Substitutions in an antibody Fv against an HPt domain protein

The target was an HPt domain-containing protein from Gammaproteobacteria, and the sequence used may be just one domain of it. The site was a mostly helical surface with an adjoining loop, mixing acidic side chains with hydrophobic and polar ones.

Target sequence: MYDIPVDLDLGMLQGLKDLLGEKFVELVKTYNSDSMRRIELMRDALQVSDFDTIKHEAHGLKGSSRNVGANSLAALCGDMEIKGKEQDTANMEQLFSAIEQQFAAISAQLRKLIA

Starting Fv: VH: QVQLQQSGPGLVKPSGTLSLTCAVSGASTSVPYLLSWVRQSPGRGLEWIGGINSKGSTKYSPSLKSRVTMSVDQPKNQFSLHLTSVTAADTAVYYCARRERYTSYWGQGTLVTVSS VL: DIQLTQSPSSLSVSVGDRVTITCRASQAIFQSLAWYQQKPGKAPKLLLYAARNLQSGVPSRFSGSGSGTDFTLTISSLQPEDFATYYCQHNFAGSFFGGGTKVEIK

Backbone model:
């Protein structure tokens, strides 16, 4: 059961927007495309139980999510990283689904900020 | 640019071994990939046999696991399927497939008939 | 063990019709579902991945929706080249295909 509320640090994002100006749009677009790529790599890795790739991609998404203030998504990715490291399949599909749902919600909020 | 060319015998005797090879051309060696064998029997749908990824992680369909092996010969860019102890139920068109990023590439298919 | 049930098993339709094909999973899955098109004598072609994302080169008249157990593929206005058999696939912890839906000319 990974029903975690979306937690996006809008104060951090406003600070990034003020610092980066027009480059903030590029940051959001790069985060969204890179995150989508990592999620699909995890999906393919889960198909053949490639736990090392799951660990690696979850680690990367955790870091990039922290950098954009997506703390709830980063927490889920940390849990997935541990499962990959330990080869722990318990509730792994539920956790992956929660990562997908969190990213969809966070991505939508980020798109509003650059609209 | 990525092309998958299948080869192997189209006729196999019962209790024998089905062996197919998929030659991959035009693919980058640095891109993560997932190679799969999929079969389709006459009048039936698609059935996933198994897959192996670029790191060597392998999974087989539970129904075929005891009879199937897959291997990759990376120097030759060849992906092989071996299915032992075949019966008439293994008569099917066999496809190899390669997934990279968001793209899927498929071989042309090989009809394999299991018959005396 | 995930089983995918497609419905209907076949459709007779005309060019221009809106076509809806369903895929029901035996257990809840979120978005780990793909859709394929296959024409006679040809290999399957990936249409959509992760339930709703169009593969490059796939026309926008194709769309996917759903999560959990109930998924749909929609063709908004059927074209002559869309007569084919369509399959759903769950690609998590192995891979499983639905039984297919044949879309044929009325």
């Amino acid at each position: 059961m990974y029903d975690i509320p979306v937690d996006l640090d809008l104060g951090m994002l406003q600070g990034l927007k003020d610092l980066l100006g027009e480059k903030f749009v590029e940051l959001v677009k790069t985060y969204n495309s890179d995150s989508m790529r990592r999620i699909e790599l995890m999906r393919d890795a889960l198909q053949v139980s490639d736990f090392d790739t799951i660990k690696h991609e979850a680690h990367g998404l955790k870091g990039s999510s922290r950098n954009v203030g997506a703390n709830s998504l980063a927490a889920l990715c940390g849990d997935m990283e541990i499962k990959g490291k330990e080869q722990d399949t318990a509730n792994m599909e539920q956790l992956f689904s929660a990562i997908e749902q969190q990213f969809a919600a966070i991505s939508a909020q980020l798109r509003k900020l650059i609209a | 640019q990525v092309q998958l060319q299948q080869s192997g015998p189209g006729l196999v005797k019962p209790s024998g071994t089905l062996s197919l090879t998929c030659a991959v051309s035009g693919a980058s060696t640095s891109v993560p990939y997932l190679l799969s064998w999929v079969r389709q029997s006459p009048g039936r749908g698609l059935e996933w046999i198994g897959g192996i990824n670029s790191k060597g992680s392998t999974k087989y369909s539970p129904s075929l696991k005891s009879r199937v092996t897959m291997s990759v010969d990376q120097p030759k860019n060849q992906f092989s399927l071996h299915l032992t102890s075949v019966t008439a139920a293994d008569t099917a068109v066999y496809y190899c497939a390669r997934r990279e990023r968001y793209t899927s590439y498929w071989g042309q298919g090989t009809l394999v008939t299991v018959s005396s | 063990d995930i089983q995918l049930t497609q419905s209907p098993s076949s459709l007779s339709v005309s060019v221009g019709d809106r076509v809806t094909i369903t895929c029901r999973a035996s257990q809840a899955i979120f978005q780990s579902l793909a859709w394929y098109q296959q024409k006679p004598g040809k290999a399957p072609k990936l249409l959509l991945y992760a339930a709703r994302n169009l593969q490059s080169g796939v026309p926008s008249r194709f769309s996917g929706s759903g999560s959990g157990t109930d998924f749909t593929l929609t063709i908004s206005s059927l074209q002559p080249e869309d007569f084919a058999t369509y399959y759903c696939q769950h690609n998590f912890a192995g891979s499983f295909f639905g039984g297919g839906t044949k879309v044929e000319i009325k």

All structures and binding changes here were predicted by a computational model, not observed. H: and L: mark the binder's heavy and light chains, numbered sequentially along each, and target residues have no prefix. Each variant was made from, and compared with, the template, meaning the best design up to that point.

Variant 1. H:S57→D and H:T58→A altered CDR-H2, where the serine lay against V48 and D50 and the threonine grazed V48. The pair was predicted to destabilize the complex. The aspartate kept the serine's neighbours but put a negative charge beside D50, so repulsion was a likely cause, although the alanine was not tested separately.

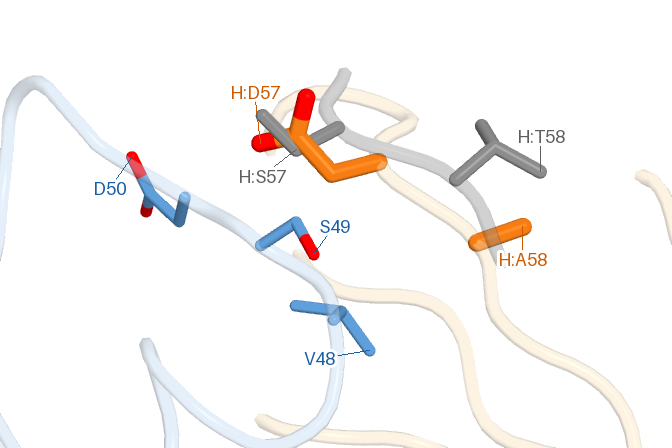
H:S57→D and H:T58→A near V48, S49 and D50, with old side chains in gray, new ones in orange and target residues in blue. Throughout, dashed lines are the polar contacts of just the one model drawn; the description keeps to bonds found in a majority of the models.

Variant 2. H:K55→R and H:K59→F replaced two CDR-H2 lysines. H:K55 had formed a salt bridge with D52 and a hydrogen bond to T53, while H:K59 rested on V48. The modelled interaction got much weaker. The variant could not be placed reliably on the target, leaving no contacts to show which substitution was responsible.

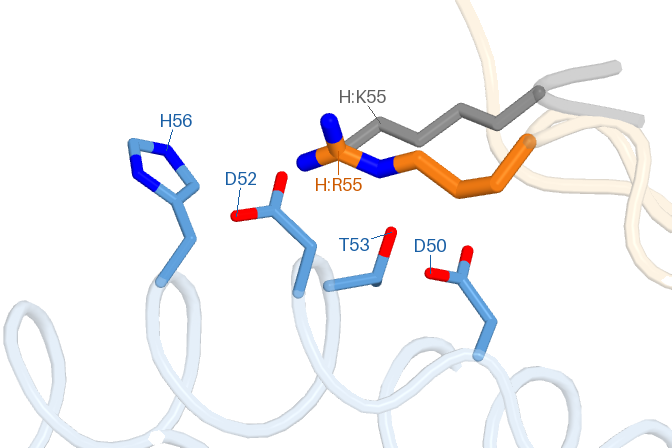
H:K55→R near D50, D52, T53 and H56, with the variant laid onto the template's pose.

Variant 3. L:I29→V shortened a CDR-L1 residue that only brushed E93. Predicted binding was essentially unchanged. Valine brushed E93 too, while the adjacent L:F30 traded E100 and Q101 for E93 and Q94. A methyl group at this marginal position apparently mattered little, and the template was kept.

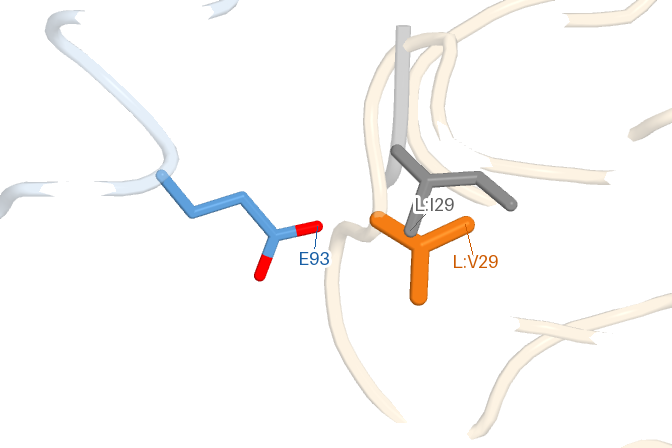
L:I29→V beside E93.

Variant 4. H:L34→T and H:K59→R changed a CDR-H1 leucine that sat against Q47 and V48, and the lysine on V48. The variant scored far below the template in the model. Its binding pose was uncertain. Threonine offers less hydrophobic surface than leucine, which may have mattered, but the arginine could also have contributed.

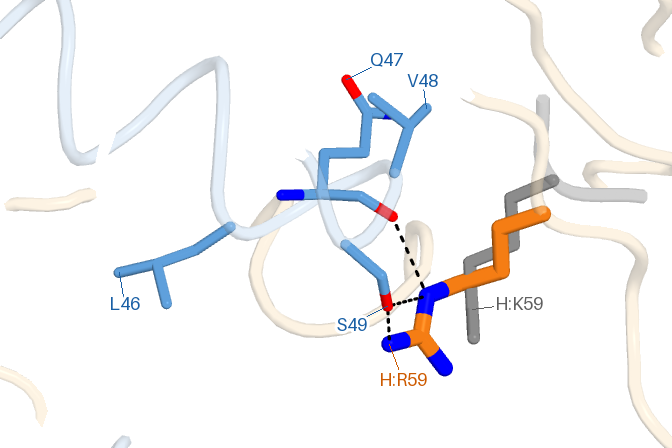
H:K59→R near L46, Q47, V48 and S49.

Variant 5. H:K55→F and H:Y102→W replaced the lysine paired with D52 and a CDR-H3 tyrosine lying against E40. Together they were expected to hurt binding badly. No dependable pose emerged. Phenylalanine cannot form a salt bridge, and tryptophan is bulkier than tyrosine and lacks its hydroxyl, so either could have been at fault.

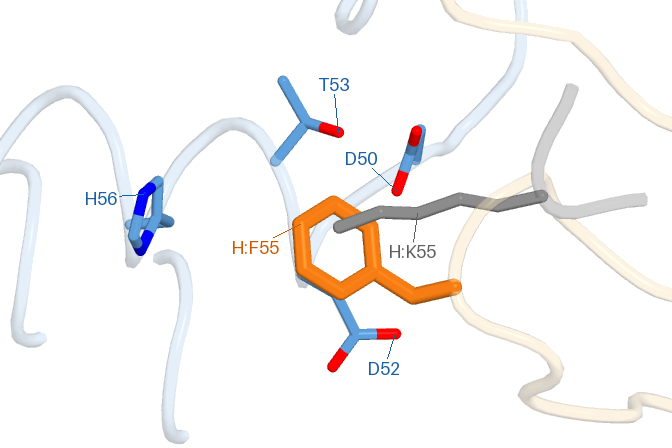
H:K55→F near D50, D52, T53 and H56.

Variant 6. L:G94→K added a side chain in CDR-L3, where glycine made a backbone-to-backbone hydrogen bond with Q47. The computed result was about level with the template, which was retained. The bond disappeared and the lysine found no lasting partner. New heavy-chain contacts may have compensated: H:L34 with D44, H:K55 with D50 and H:K59 with S49.

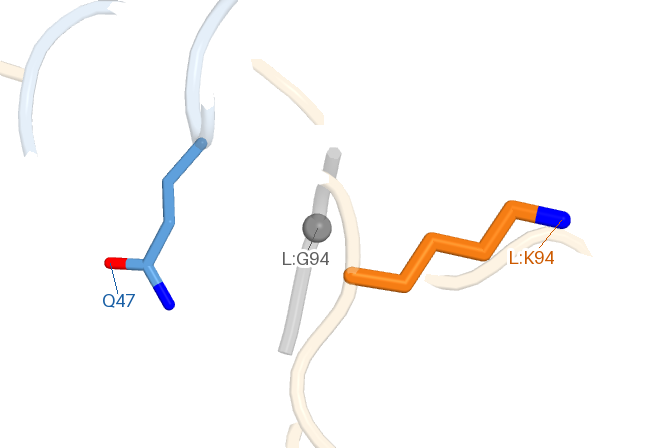
L:G94→K beside Q47.

Variant 7. H:R101→G removed a CDR-H3 arginine that barely reached D44, and L:A93→L enlarged a CDR-L3 residue whose backbone bonded to that of L46. The combination was predicted to stabilize the complex and became the template. Leucine kept the backbone bond and added contact with T89, while glycine stayed peripheral. Elsewhere, H:K55 gained a salt bridge to D50 and L:S32 lost its bond to R43. Extra packing by the leucine was a plausible source of the gain, though this variant did not isolate it.

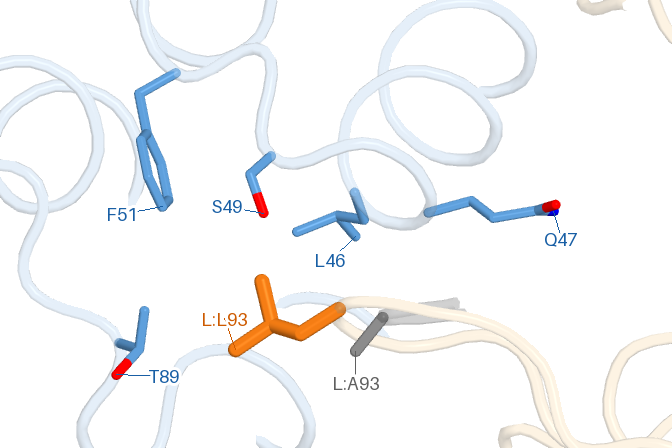
L:A93→L among L46, Q47, S49, F51 and T89.

Variant 8. L:F30→Y added a hydroxyl to the CDR-L1 ring lying on E93 and Q94, and L:L93→G removed the side chain touching T89. The modelled interaction weakened. Tyrosine kept the ring's contacts and also reached S97. Glycine preserved the backbone bond to L46 but lost T89, and L:N91 lost a hydrogen bond to Q47. This fitted a useful role for the leucine without clearing the tyrosine.

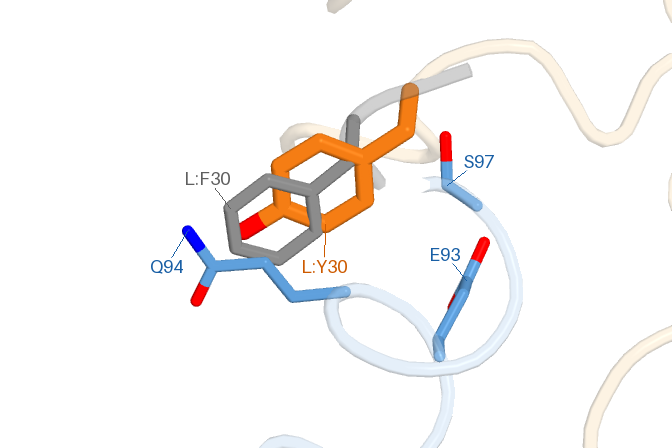
L:F30→Y near E93, Q94 and S97.

Variant 9. L:R52→K exchanged basic residues in CDR-L2, at a position with no persistent target contact. The prediction hardly moved, and the template stood. Lysine also stayed clear of the target, so a charge-preserving swap probably had little to affect.

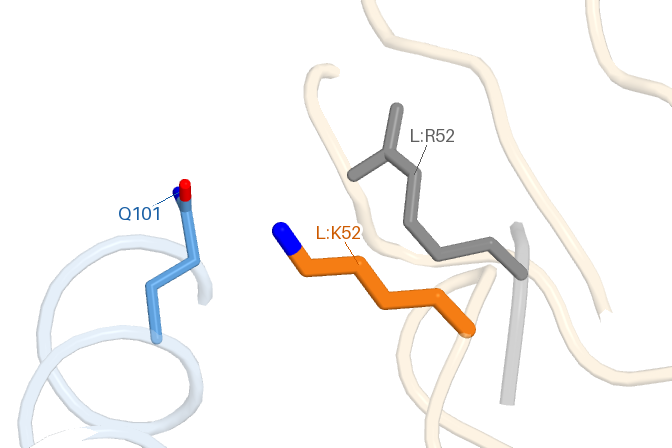
L:R52→K, shown with Q101.

Variant 10. L:S32→N was combined with L:R52→K, the swap at the non-contacting CDR-L2 position. The CDR-L1 serine by then touched E93 and hydrogen-bonded to it. This variant scored above the template in the model, and both substitutions were carried forward. Since the lysine alone had been neutral, the asparagine probably supplied the gain. It made the same kinds of contact with E93 as serine, so the contacts did not explain the difference, though a longer amide may have fitted better.

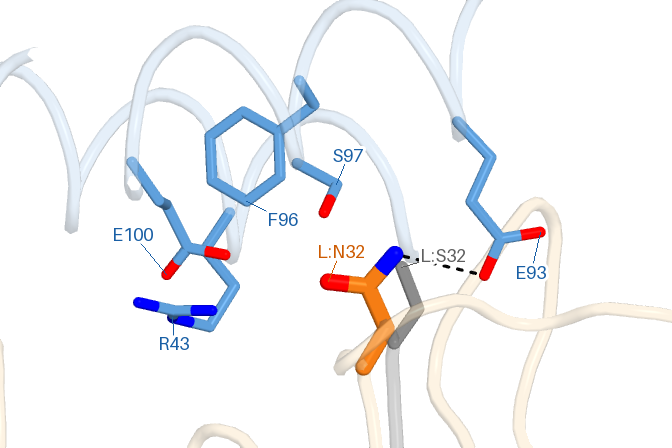
L:S32→N among R43, E93, F96, S97 and E100.

Variant 11. H:K55→N removed the charge that now paired with D50 and D52, from a residue also bonded to T53. L:G94→H replaced the glycine bonded to the Q47 backbone. The two were expected to hurt binding. Asparagine hydrogen-bonded to D50 and T53 but could not form salt bridges, and histidine lost the Q47 bond without finding another partner. Either loss could have contributed.

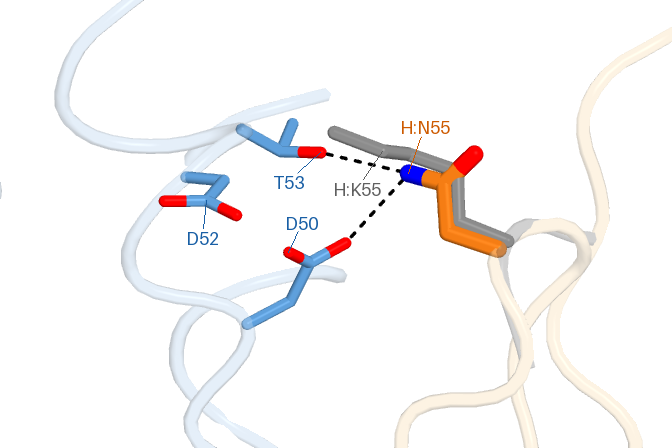
H:K55→N near D50, D52 and T53.

Variant 12. L:Q31→K replaced a CDR-L1 glutamine that hydrogen-bonded to S97 and Q101 and lay against the latter. The modelled interaction got stronger, making this the new template. Lysine only skimmed Q101, so its direct contacts did not account for the gain. The heavy chain's contacts shifted, with H:P32 reaching R37 and E40, and H:K55 meeting L41 while losing its bond to T53. That adjustment, or added positive charge near an acidic surface, may have helped.

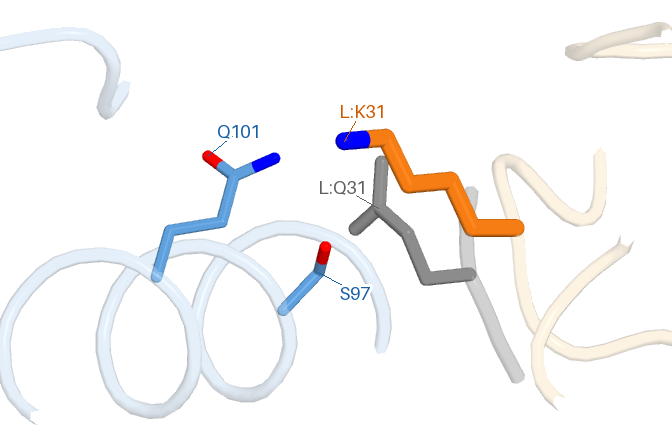
L:Q31→K near S97 and Q101.

Variant 13. L:G94→R was a lone substitution of the glycine bonded to the Q47 backbone. It was predicted to destabilize the complex severely. Arginine made no stable contact, and the damage spread: L:L93 lost its backbone bond to L46, L:N91 left Q47, and H:Y102 lost its bond to R43. Lysine had also broken the Q47 bond in variant 6 at no clear cost, so the wider disruption on this later template was the likelier explanation.

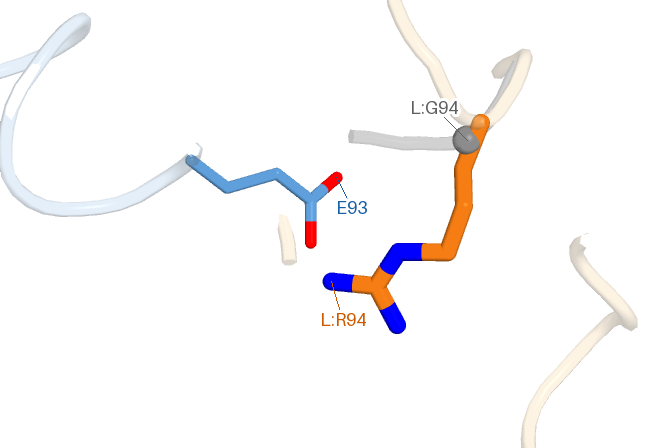
L:G94→R shown with E93, with the earlier binder laid onto the new pose.

Variant 14. H:G101→R restored the original arginine where glycine made only glancing contact with E40 and R43. It was expected neither to help nor to hurt, and glycine was kept. Arginine lay against M36 and E40 and formed a salt bridge with E40, but its closeness to the positive R43 may have cancelled the benefit. The result also suggested that the gain in variant 7 came mainly from L:L93.

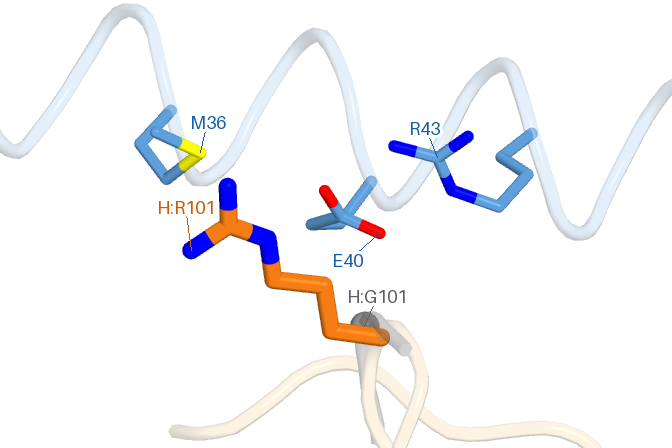
H:G101→R near M36, E40 and R43.

Variant 15. H:L34→N put a polar residue of similar size in place of the leucine, now lying on D44 and Q47. The variant scored below the template in the model. Asparagine kept both neighbours and hydrogen-bonded to the D44 backbone, but H:R99 lost its salt bridge with D44 and H:Y102 its bond to R43. In line with variant 4, a hydrophobic side chain seemed to suit this spot better, perhaps by supporting the nearby CDR-H3 contacts.

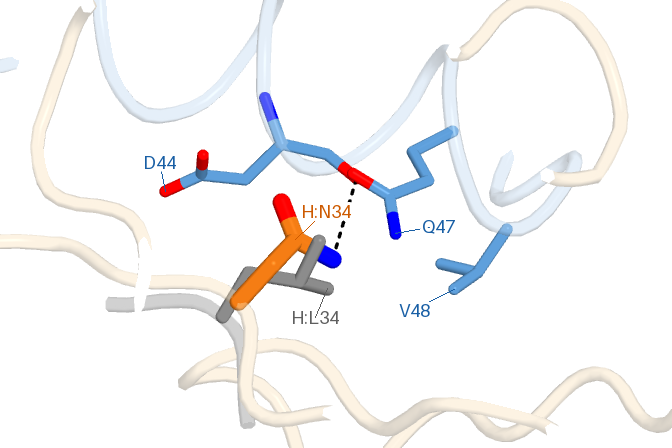
H:L34→N near D44, Q47 and V48.

Variant 16. H:Y33→L replaced a CDR-H1 tyrosine that grazed D44, and H:G101→K replaced the glycine near E40 and R43. Predicted binding got weaker. Lysine paired with E40 while sitting close to R43, much as the neutral-scoring arginine had. Leucine made no steady contact, and the adjacent H:P32 lost R37 and E40. Removing the tyrosine was therefore the likelier cause, although it was not tested alone.

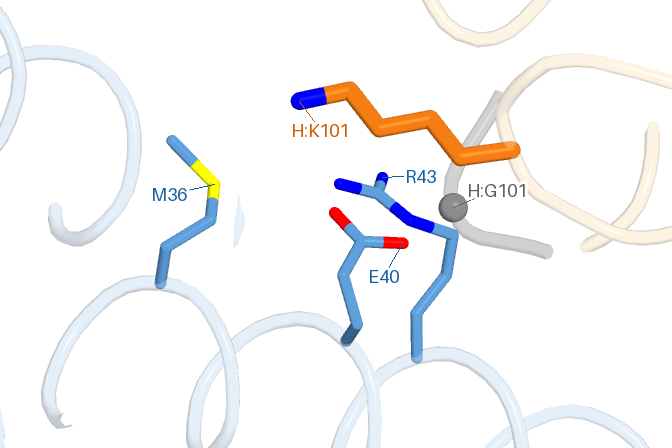
H:G101→K near M36, E40 and R43.

Variant 17. H:S36→H enlarged a residue at the fringe of Q47. H:Y102→E replaced the tyrosine, which now rested on R43 and hydrogen-bonded to R43 and E100. The modelled interaction got far weaker. Histidine stayed marginal, glutamate held no contact, and H:P32 and H:L34 lost some of theirs. Losing the tyrosine and bringing an acid toward E40 and E100 probably hurt, though the histidine may have crowded the binder's interior.

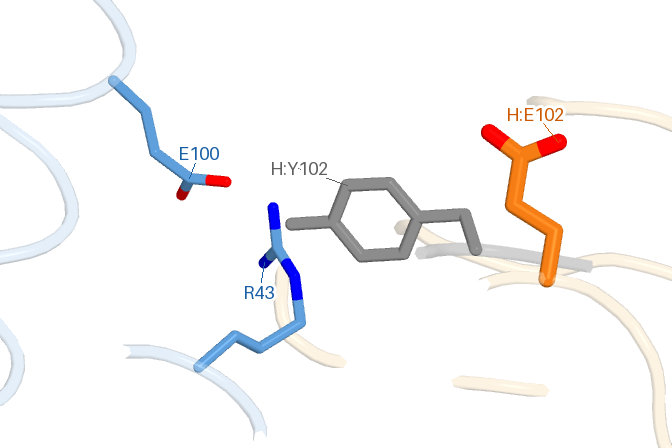
H:Y102→E near R43 and E100.

The best design overall was variant 12, which carried H:R101→G, L:Q31→K, L:S32→N, L:R52→K and L:A93→L. It was predicted to bind far better than the starting Fv, with a confidently modelled interface.

Final Fv: VH: QVQLQQSGPGLVKPSGTLSLTCAVSGASTSVPYLLSWVRQSPGRGLEWIGGINSKGSTKYSPSLKSRVTMSVDQPKNQFSLHLTSVTAADTAVYYCARREGYTSYWGQGTLVTVSS VL: DIQLTQSPSSLSVSVGDRVTITCRASQAIFKNLAWYQQKPGKAPKLLLYAAKNLQSGVPSRFSGSGSGTDFTLTISSLQPEDFATYYCQHNFLGSFFGGGTKVEIK

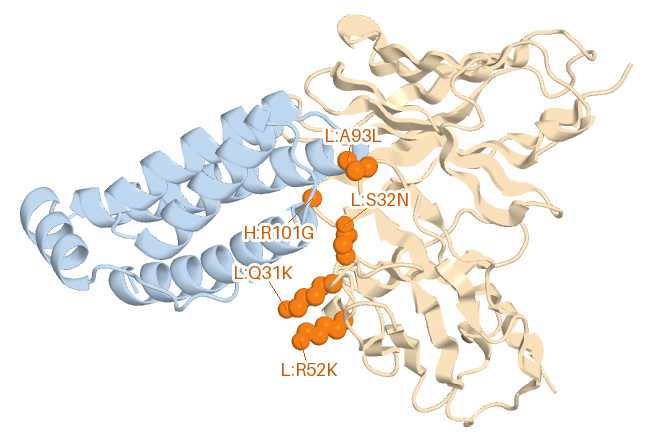
The whole final complex, with the target in pale blue, the binder in pale orange and side chains that differ from the start as orange spheres.

Overall, the predictions favored a binder that gripped L46 and Q47 through the CDR-L3 backbone, with leucine at L:93 reaching S49 and T89 and glycine the safest choice at L:94. Alongside, L:N91 met Q47, and the aromatic L:F92 and L:F30 covered the region around E93. Asparagine was preferred to serine at L:32, and lysine to glutamine at L:31, for reasons the contacts left open.

On the heavy chain, the favored interface had hydrophobic H:L34 on D44 and Q47, positive H:R99 paired with D44, and H:Y102 bonded to R43 and E100. H:P32 covered R37, E40 and L41. Neutral hydrogen-bond donors at H:53 and H:57 served D50. The lysines at H:55 and H:59 appeared worth keeping, though they were only ever replaced together with another residue.

The predictions argued against acids near D50 or E100, a polar residue at H:34, arginine at L:94 and, less certainly, replacing the tyrosines at H:33 and H:102. An added salt bridge or hydrogen bond brought no predicted gain when it came with a nearby like charge or the loss of existing contacts.